The binder covered an acidic helix on thioredoxin from Hokovirus HKV1, along with hydrophobic side chains from a neighboring helix and nearby loop and strand residues. The binder was a nanobody, and both chains are numbered sequentially.

Target sequence: MYKLVETEEEFEDIVMNGEYDHICINFGTTFCSSCKIFQPIYESVSNMEKYKNIAFLKINMDKVDNVGELYNINKWPTIILLDKGDLKTTYNPYICYDKTLEKFEEYLCILNNDDLVNDSSDDF

Starting nanobody: QVQLVESGGGLVQAGGSLRLSCAASGFIVSYFDMYWYRQAPGKEREWVAAIIRGDGSTEYADSVKGRFTISRDNAKNTVYLQMNSLKPEDTAVYYCYVKFLREYWGQGTQVTVSA

A model of the two together, with the target as the first chain:
Amino acid sequence: MYKLVETEEEFEDIVMNGEYDHICINFGTTFCSSCKIFQPIYESVSNMEKYKNIAFLKINMDKVDNVGELYNINKWPTIILLDKGDLKTTYNPYICYDKTLEKFEEYLCILNNDDLVNDSSDDF
Amino acid sequence: QVQLVESGGGLVQAGGSLRLSCAASGFIVSYFDMYWYRQAPGKEREWVAAIIRGDGSTEYADSVKGRFTISRDNAKNTVYLQMNSLKPEDTAVYYCYVKFLREYWGQGTQVTVSA
């Protein structure tokens, strides 16, 4: 399950309180076609039991832009992974029906320190 | 609620030592860069030392290098400043500080070094 983050303070509290070591953030905007296509995939992955230890967040850059500026986010959708507050990696989902979910799950394997993630170049 | 509570200040003779503690709550100290600042009477607050999140590398102001050591105890969620070879010029209120998006300061602890 993902949480819509509506304020800078809410984002800061989530990262700082340490409830989750692993945080996945989906940055988008209101009128982003690729964001709308990615949304159901993001929601589906966020509900999977195997990812229950990851905090899944959504940020709308039209409403909360300073967090995106912190991470130099200028494309949509963009996914970032935080590990213990540190930016681990950045990912721009490639929207392809059959592969989008698989590619996103491969990206999440980085949080488990899995050096065997096969495609280290998932940016399209 | 992020809180920082300093302790361990006091009066000490020049050449002496003190250890300051910063007990943190509401966040995990090892996830964030942690800082000590100080403010002498009539002066601006100045940076003293930092311990970097993750690997715990340390940085110091030139005025304290070789005399002060910043450290942390992750089990106690506490940051320390070991101050050795103290000089009258080290007399100040010492503040613990963290920033991620917002700034958080402790209340400060007074260190007074007599000649």
């Amino acid at each position: 399950m993902y949480k819509l983050v509506e304020t800078e303070e809410e984002f800061e509290d989530i990262v700082m309180n340490g409830e989750y070591d692993h945080i996945c953030i989906n940055f988008g905007t209101t009128f982003c076609s690729s964001c709308k296509i990615f949304q159901p995939i993001y929601e589906s992955v966020s509900n999977m039991e195997k990812y229950k230890n990851i905090a899944f967040l959504k940020i709308n850059m039209d409403k909360v832009d300073n967090v995106g500026e912190l991470y130099n986010i200028n494309k949509w959708p963009t996914i970032i992974l935080l590990d213990k507050g540190d930016l681990k990696t950045t990912y721009n989902p490639y929207i392809c029906y059959d592969k989008t979910l698989e590619k996103f799950e491969e990206y999440l394997c980085i949080l488990n320190n899995d050096d065997l993630v096969n495609d280290s170049s998932d940016d399209f | 609620q992020v809180q920082l509570v300093e302790s361990g200040g006091g009066l000490v003779q020049a050449g002496g030592s003190l250890r300051l503690s910063c007990a943190a709550s509401g966040f995990i100290v090892s996830y964030f860069d942690m800082y000590w600042y100080r403010q002498a009477p009539g002066k601006e607050r100045e940076w003293v030392a930092a311990i970097i999140r993750g690997d715990g590398s340390t940085e110091y102001a030139d005025s304290v290098k070789g005399r002060f050591t910043i450290s942390r105890d992750n089990a106690k969620n506490t940051v320390y400043l070991q101050m050795n070879s103290l000089k009258p010029e080290d007399t100040a209120v010492y503040y613990c500080y963290v920033k991620f998006l917002r700034e958080y300061w402790g209340q400060g602890t007074q260190v007074t070094v007599s000649a």

All structures and outcomes here came from computed predictions, with no affinities measured. Each step modified the template, meaning the best design up to that point, and was compared with it.

## Step 1: positions 27 and 101

F27M+L101I changed a CDR1 residue resting on target M16 and a CDR3 residue against target E8, F11 and E12. The predicted outcome was a gain in binding, and this design became the template. M27 stayed on M16, while I101 added target L70 and kept its backbone hydrogen bond to E12. Binder I28 gained a backbone hydrogen bond to M16, and binder V98 packed against that methionine. A snugger fit may explain the gain, though neither substitution was isolated.

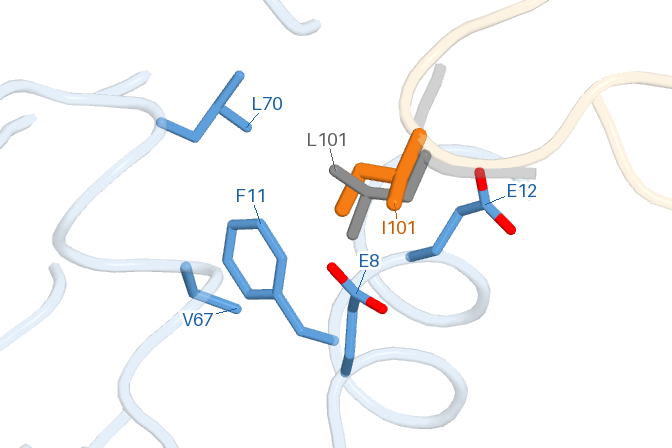
L101I beside target E8, F11, E12 and L70, with the old side chain gray, the new one orange and target residues blue. In every panel, a dashed line is a polar contact in that particular model; the text counts only contacts that most of the models share.

## Step 2: positions 28 and 31

I28T+Y31T replaced an isoleucine touching target G18 and a tyrosine that hydrogen-bonded to target D21 and lay against K84. The predicted verdict was worse binding. T28 kept the backbone bond to target M16 but left G18, and T31 retained only K84. Threonine was probably too short to span D21 and K84.

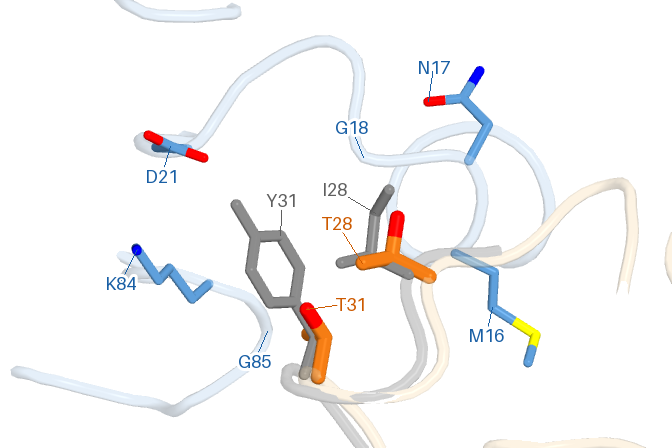
I28T+Y31T near target M16, G18, D21 and K84.

## Step 3: positions 32 and 101

F32Y+I101G altered the ring on target V15 and M16 and the isoleucine on target E8, F11, E12 and L70. Relative to the template, the modelled association weakened greatly. Y32 hydrogen-bonded to the V15 backbone, but G101 hardly reached the target, and binder R102 lost its salt bridge to target D13. Glycine likely left a hydrophobic gap and loosened CDR3.

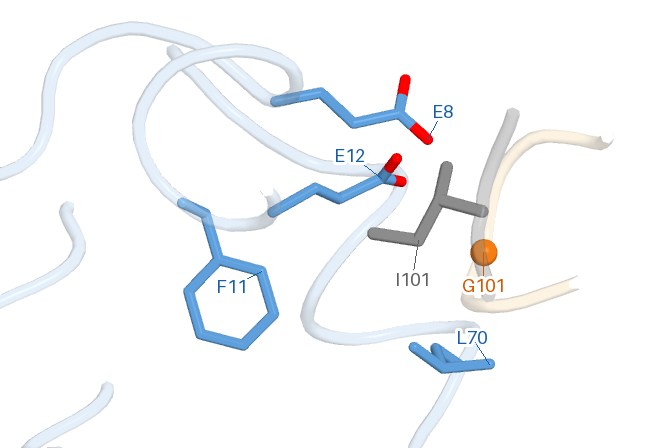
I101G beside target E8, F11, E12 and L70.

## Step 4: positions 27, 55, 100 and 101

M27F+D55G+F100L+I101L reversed step 1, removed an aspartate with no steady target contact, and replaced the ring on target F11, E12, V15, M16 and L70. This binder was predicted to be a far weaker hit. It could not be placed reliably, so no contacts explain the result. Since F27 and L101 had worked in the starting design, the lost ring was a plausible suspect.

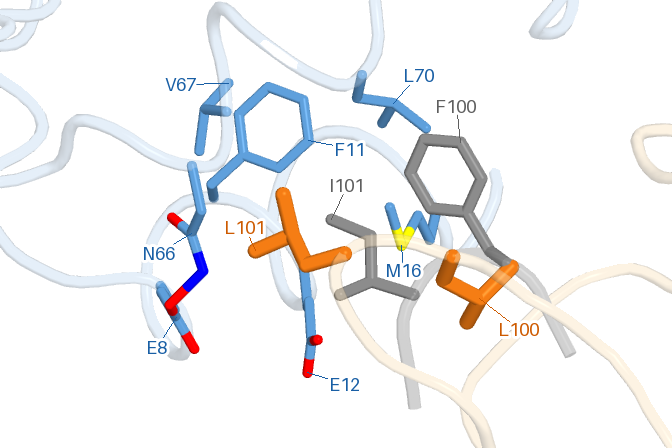
F100L+I101L near target F11, E12, M16 and L70.

## Step 5: positions 53 and 101

R53G+I101N removed the CDR2 salt bridge to target D86 and put an amide where isoleucine had met target F11 and L70. Following these substitutions, the target was expected to be bound far worse. No dependable binding arrangement emerged. Either the missing charge pair or a polar group on a hydrophobic patch could have been responsible.

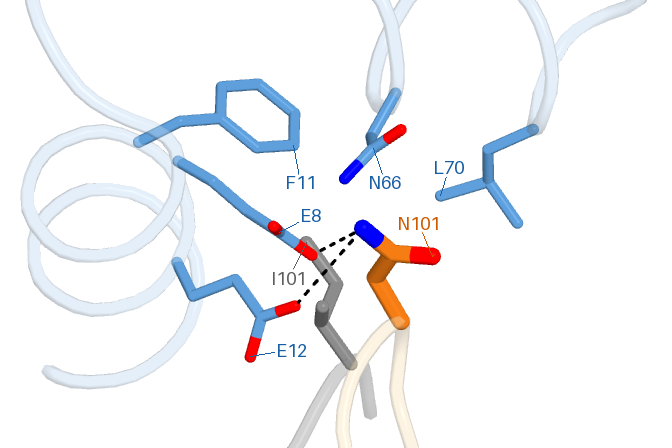
I101N beside target E8, F11, E12 and L70.

## Step 6: positions 28 and 102

I28Q+R102N changed the isoleucine by target G18 and the arginine that formed salt bridges with target E12 and D13. Introducing them left predicted affinity about unchanged, and the template stayed. Q28 added a hydrogen bond to the backbone of target N17, while N102 bonded to E12 through both backbone and side chain. The salt bridges were apparently dispensable, or the new bonds offset their loss.

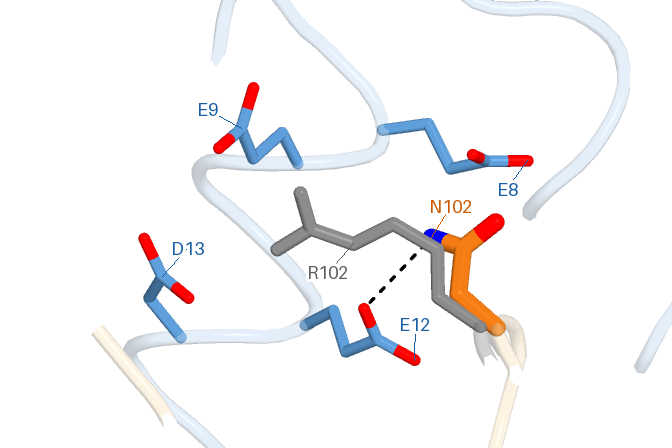
R102N near target E9, E12 and D13.

## Step 7: positions 27, 31, 98 and 101

M27N+Y31D+V98W+I101V changed two residues on target M16, the tyrosine at target D21 and K84, and the isoleucine reaching target L70. The computed outcome was a large loss of binding. The nanobody shifted, with N27 taking over the backbone bond to M16 from binder I28. D31 only grazed K84, W98 found no steady contact, and V101 fell short of L70. Lost packing and repulsion between binder D31 and target D21 may both have contributed.

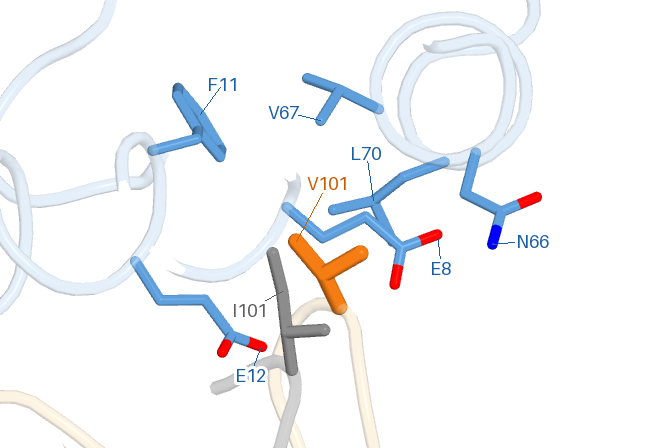
I101V beside target E8, F11, E12 and L70.

## Step 8: positions 28 and 100

I28L+F100N replaced the isoleucine at target M16 and G18 and the ring on target F11, E12, V15, M16 and L70. The modelled verdict on binding was a decline. L28 preserved its predecessor's contacts. N100 hydrogen-bonded to E12 but gave up F11, V15 and L70, and binder R102 lost both salt bridges. A small amide seemed a poor replacement for broad hydrophobic coverage.

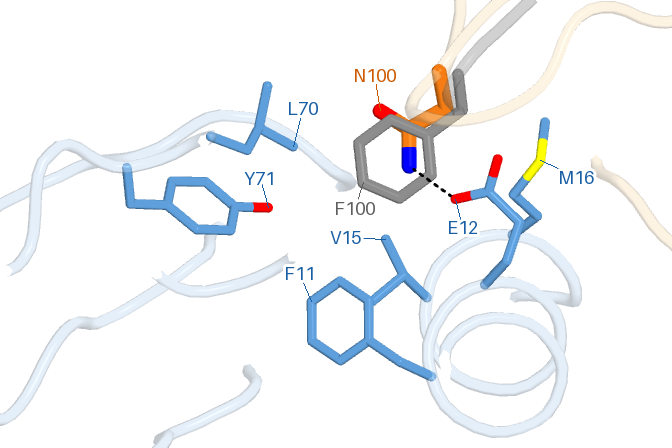
F100N near target F11, E12, V15, M16 and L70.

## Step 9: positions 31 and 101

Y31R+I101L changed the tyrosine bonded to target D21 and the isoleucine on target E8, F11, E12 and L70. Relative to the template, which was retained, the predicted association was essentially unaltered. R31 formed a salt bridge with D21 and still lay against target K84, while L101 made the same contacts as isoleucine. Both replacements appeared to have enough reach, which also cautioned against crediting step 1 to isoleucine alone.

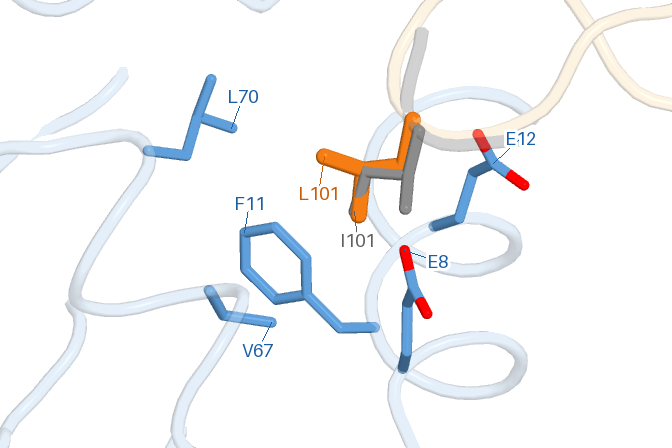
I101L beside target E8, F11, E12 and L70.

## Step 10: positions 100 and 101

F100Y+I101T added hydroxyls at the two CDR3 positions covering target F11 and L70. The resulting binder was a far weaker predicted hit. Y100 kept its hydrophobic partners and hydrogen-bonded to target Y71. T101 bonded to target E8 and E12 but lost L70, and binder R102 lost its bridge to target D13. The smaller, polar residue at 101 was the likelier liability.

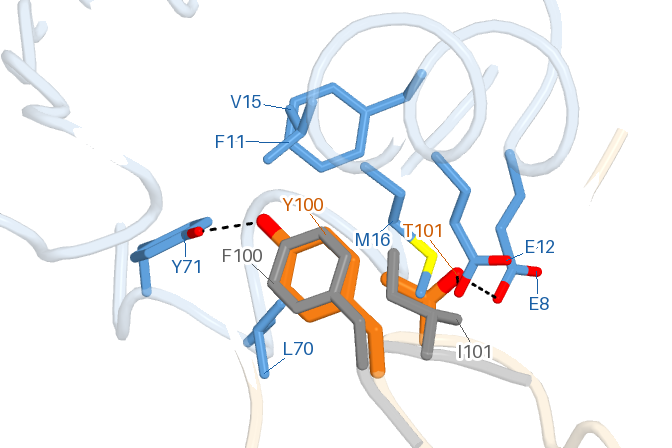
F100Y+I101T near target E8, F11, E12, L70 and Y71.

## Step 11: positions 28 and 104

I28V+Y104H shrank the isoleucine by target G18 and the tyrosine that hydrogen-bonded to target E12 and rested on M16. Following this pair, the target was predicted to be bound better, and the design became the template. V28 kept the backbone bond to M16 without touching G18, and H104 reproduced the tyrosine's contacts. These contacts did not explain the gain, but they suggested that losing G18 had mattered little in step 2.

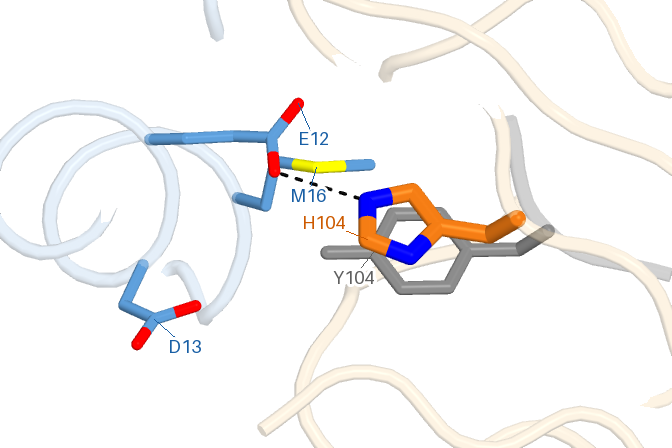
Y104H beside target E12, D13 and M16.

## Step 12: positions 100 and 104

F100I+H104R replaced the ring on target F11, E12, V15 and M16 and the histidine on target E12 and M16. Introducing them sharply decreased computed affinity. I100 touched only M16, and R104 traded its packing for a salt bridge to E12. Binder I101 moved off target L70 and gained N66 and V67. Isoleucine probably could not fill the space of a flat ring, and the new charge pair did not compensate.

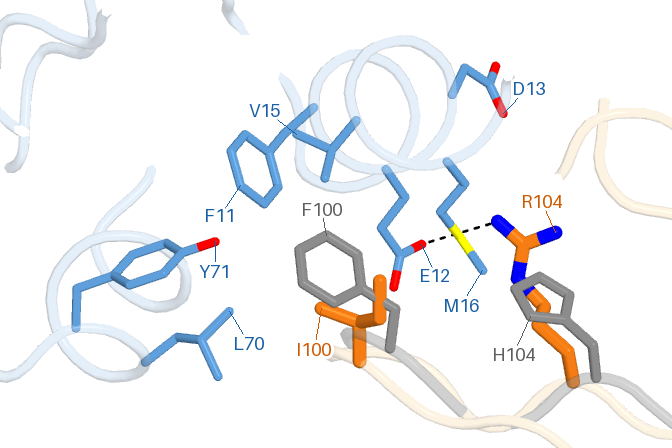
F100I+H104R near target F11, E12, V15 and M16.

## Step 13: positions 26, 53, 100 and 101

G26Y+R53H+F100I+I101Y changed a glycine skimming target M16 and N17, the arginine paired with target D86, and both CDR3 residues on target F11. The predicted outcome was a large loss of binding. The complex was too uncertain for contacts to be read. F100I recurred from step 12, but any of the four substitutions could have contributed.

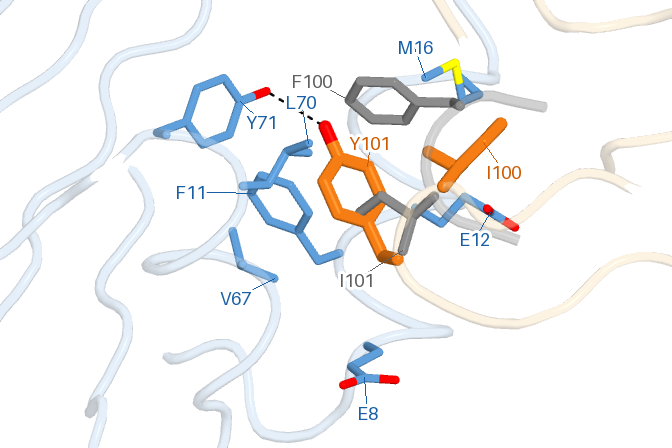
F100I+I101Y near target F11, E12, M16 and L70.

## Step 14: positions 31 and 53

Y31Q+R53Y replaced the binder's partners for two target aspartates, D21 and D86. The computed verdict was poorer binding. Q31 touched only target K84, Y53 made a hydrogen bond to D86 in place of the salt bridge, and binder F32 slipped off target V15. Reduced reach at 31 and lost charge at 53 were both plausible causes.

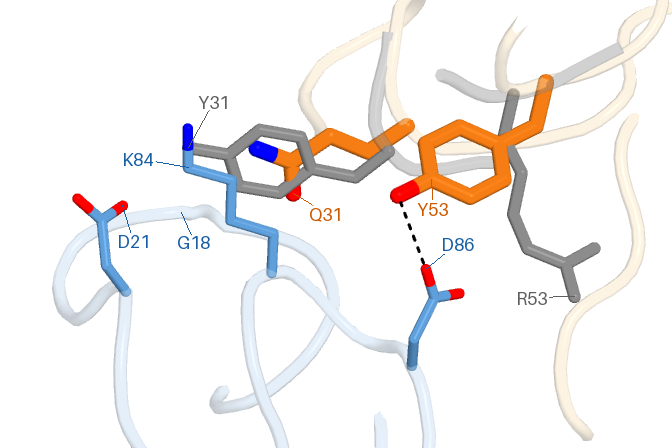
Y31Q+R53Y near target D21, K84 and D86.

## Step 15: positions 26, 31, 32 and 100

G26S+Y31W+F32W+F100Y enlarged the glycine near target N17 and three aromatics: Y31 at target D21 and K84, F32 on target V15 and M16, and F100 over target F11, E12, V15 and M16. Relative to the template, the modelled association strengthened, and this design replaced it. S26 remained peripheral. W31 lost the hydrogen bond but packed against target G18, D21 and K84, and W32 added target G85. Y100 reached target L70 and hydrogen-bonded to Y71. Broader aromatic coverage likely helped, although no single substitution could be credited. Tyrosine's fit here also pointed to I101T as the problem in step 10.

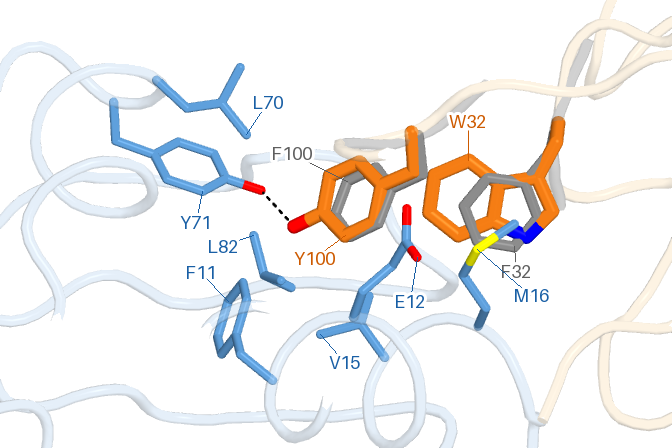
F32W+F100Y near target F11, V15, M16, L70 and Y71.

## Step 16: positions 26 and 100

S26D+Y100R introduced charges at the serine grazing target M16 and N17 and at the tyrosine spanning target F11, E12, V15, M16, L70 and Y71. This binder was expected to be a far weaker hit. D26 still made little contact. R100 kept the hydrogen bond to Y71 but lost packing on F11, V15 and Y71, suggesting that the bond could not stand in for the ring.

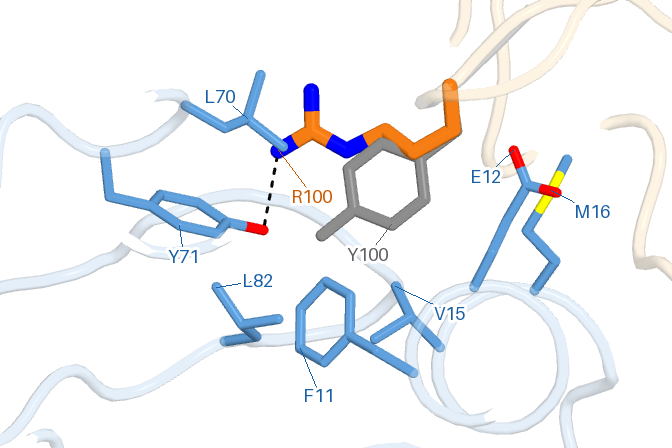
Y100R beside target F11, V15, M16, L70 and Y71.

The best design came from step 15. It carried G26S+F27M+I28V+Y31W+F32W+F100Y+L101I+Y104H, had a confidently modelled interface, and was predicted to bind far better than the starting nanobody.

Final nanobody: QVQLVESGGGLVQAGGSLRLSCAASSMVVSWWDMYWYRQAPGKEREWVAAIIRGDGSTEYADSVKGRFTISRDNAKNTVYLQMNSLKPEDTAVYYCYVKYIREHWGQGTQVTVSA

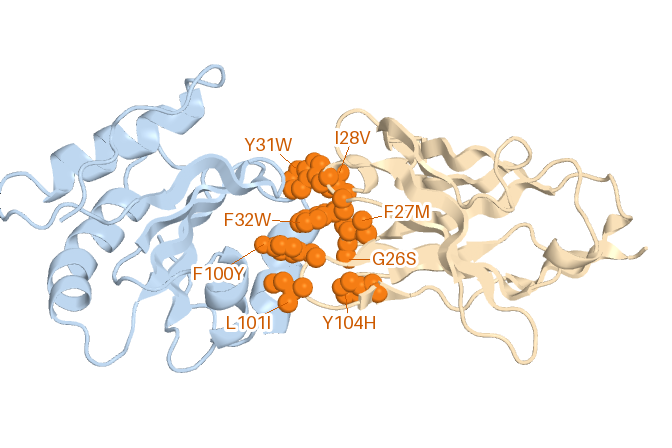
The final complex, with the target pale blue, the binder pale orange and side chains that differ from the start as orange spheres.

The predictions favored hydrophobic coverage of target F11, V15, M16 and L70, with phenylalanine or tyrosine at binder position 100 and isoleucine or leucine at 101. Target M16 was a hub, met by binder V2, M27, W32, V98 and Y100 and by the backbone of V28. Position 32 suited an aromatic, and 31 a large side chain reaching both target D21 and K84. Around the edge, the best design kept arginine at 53 for target D86 and hydrogen bonds to target E12 from 101, 102 and 104, although the charge at 102 appeared negotiable.

The predictions disfavored designs with a non-aromatic residue at 100, a small or polar one at 101, a shorter one at 31, or no arginine at 53. These trends all came from combined substitutions, but new hydrogen bonds and salt bridges repeatedly failed to make up for lost hydrophobic packing.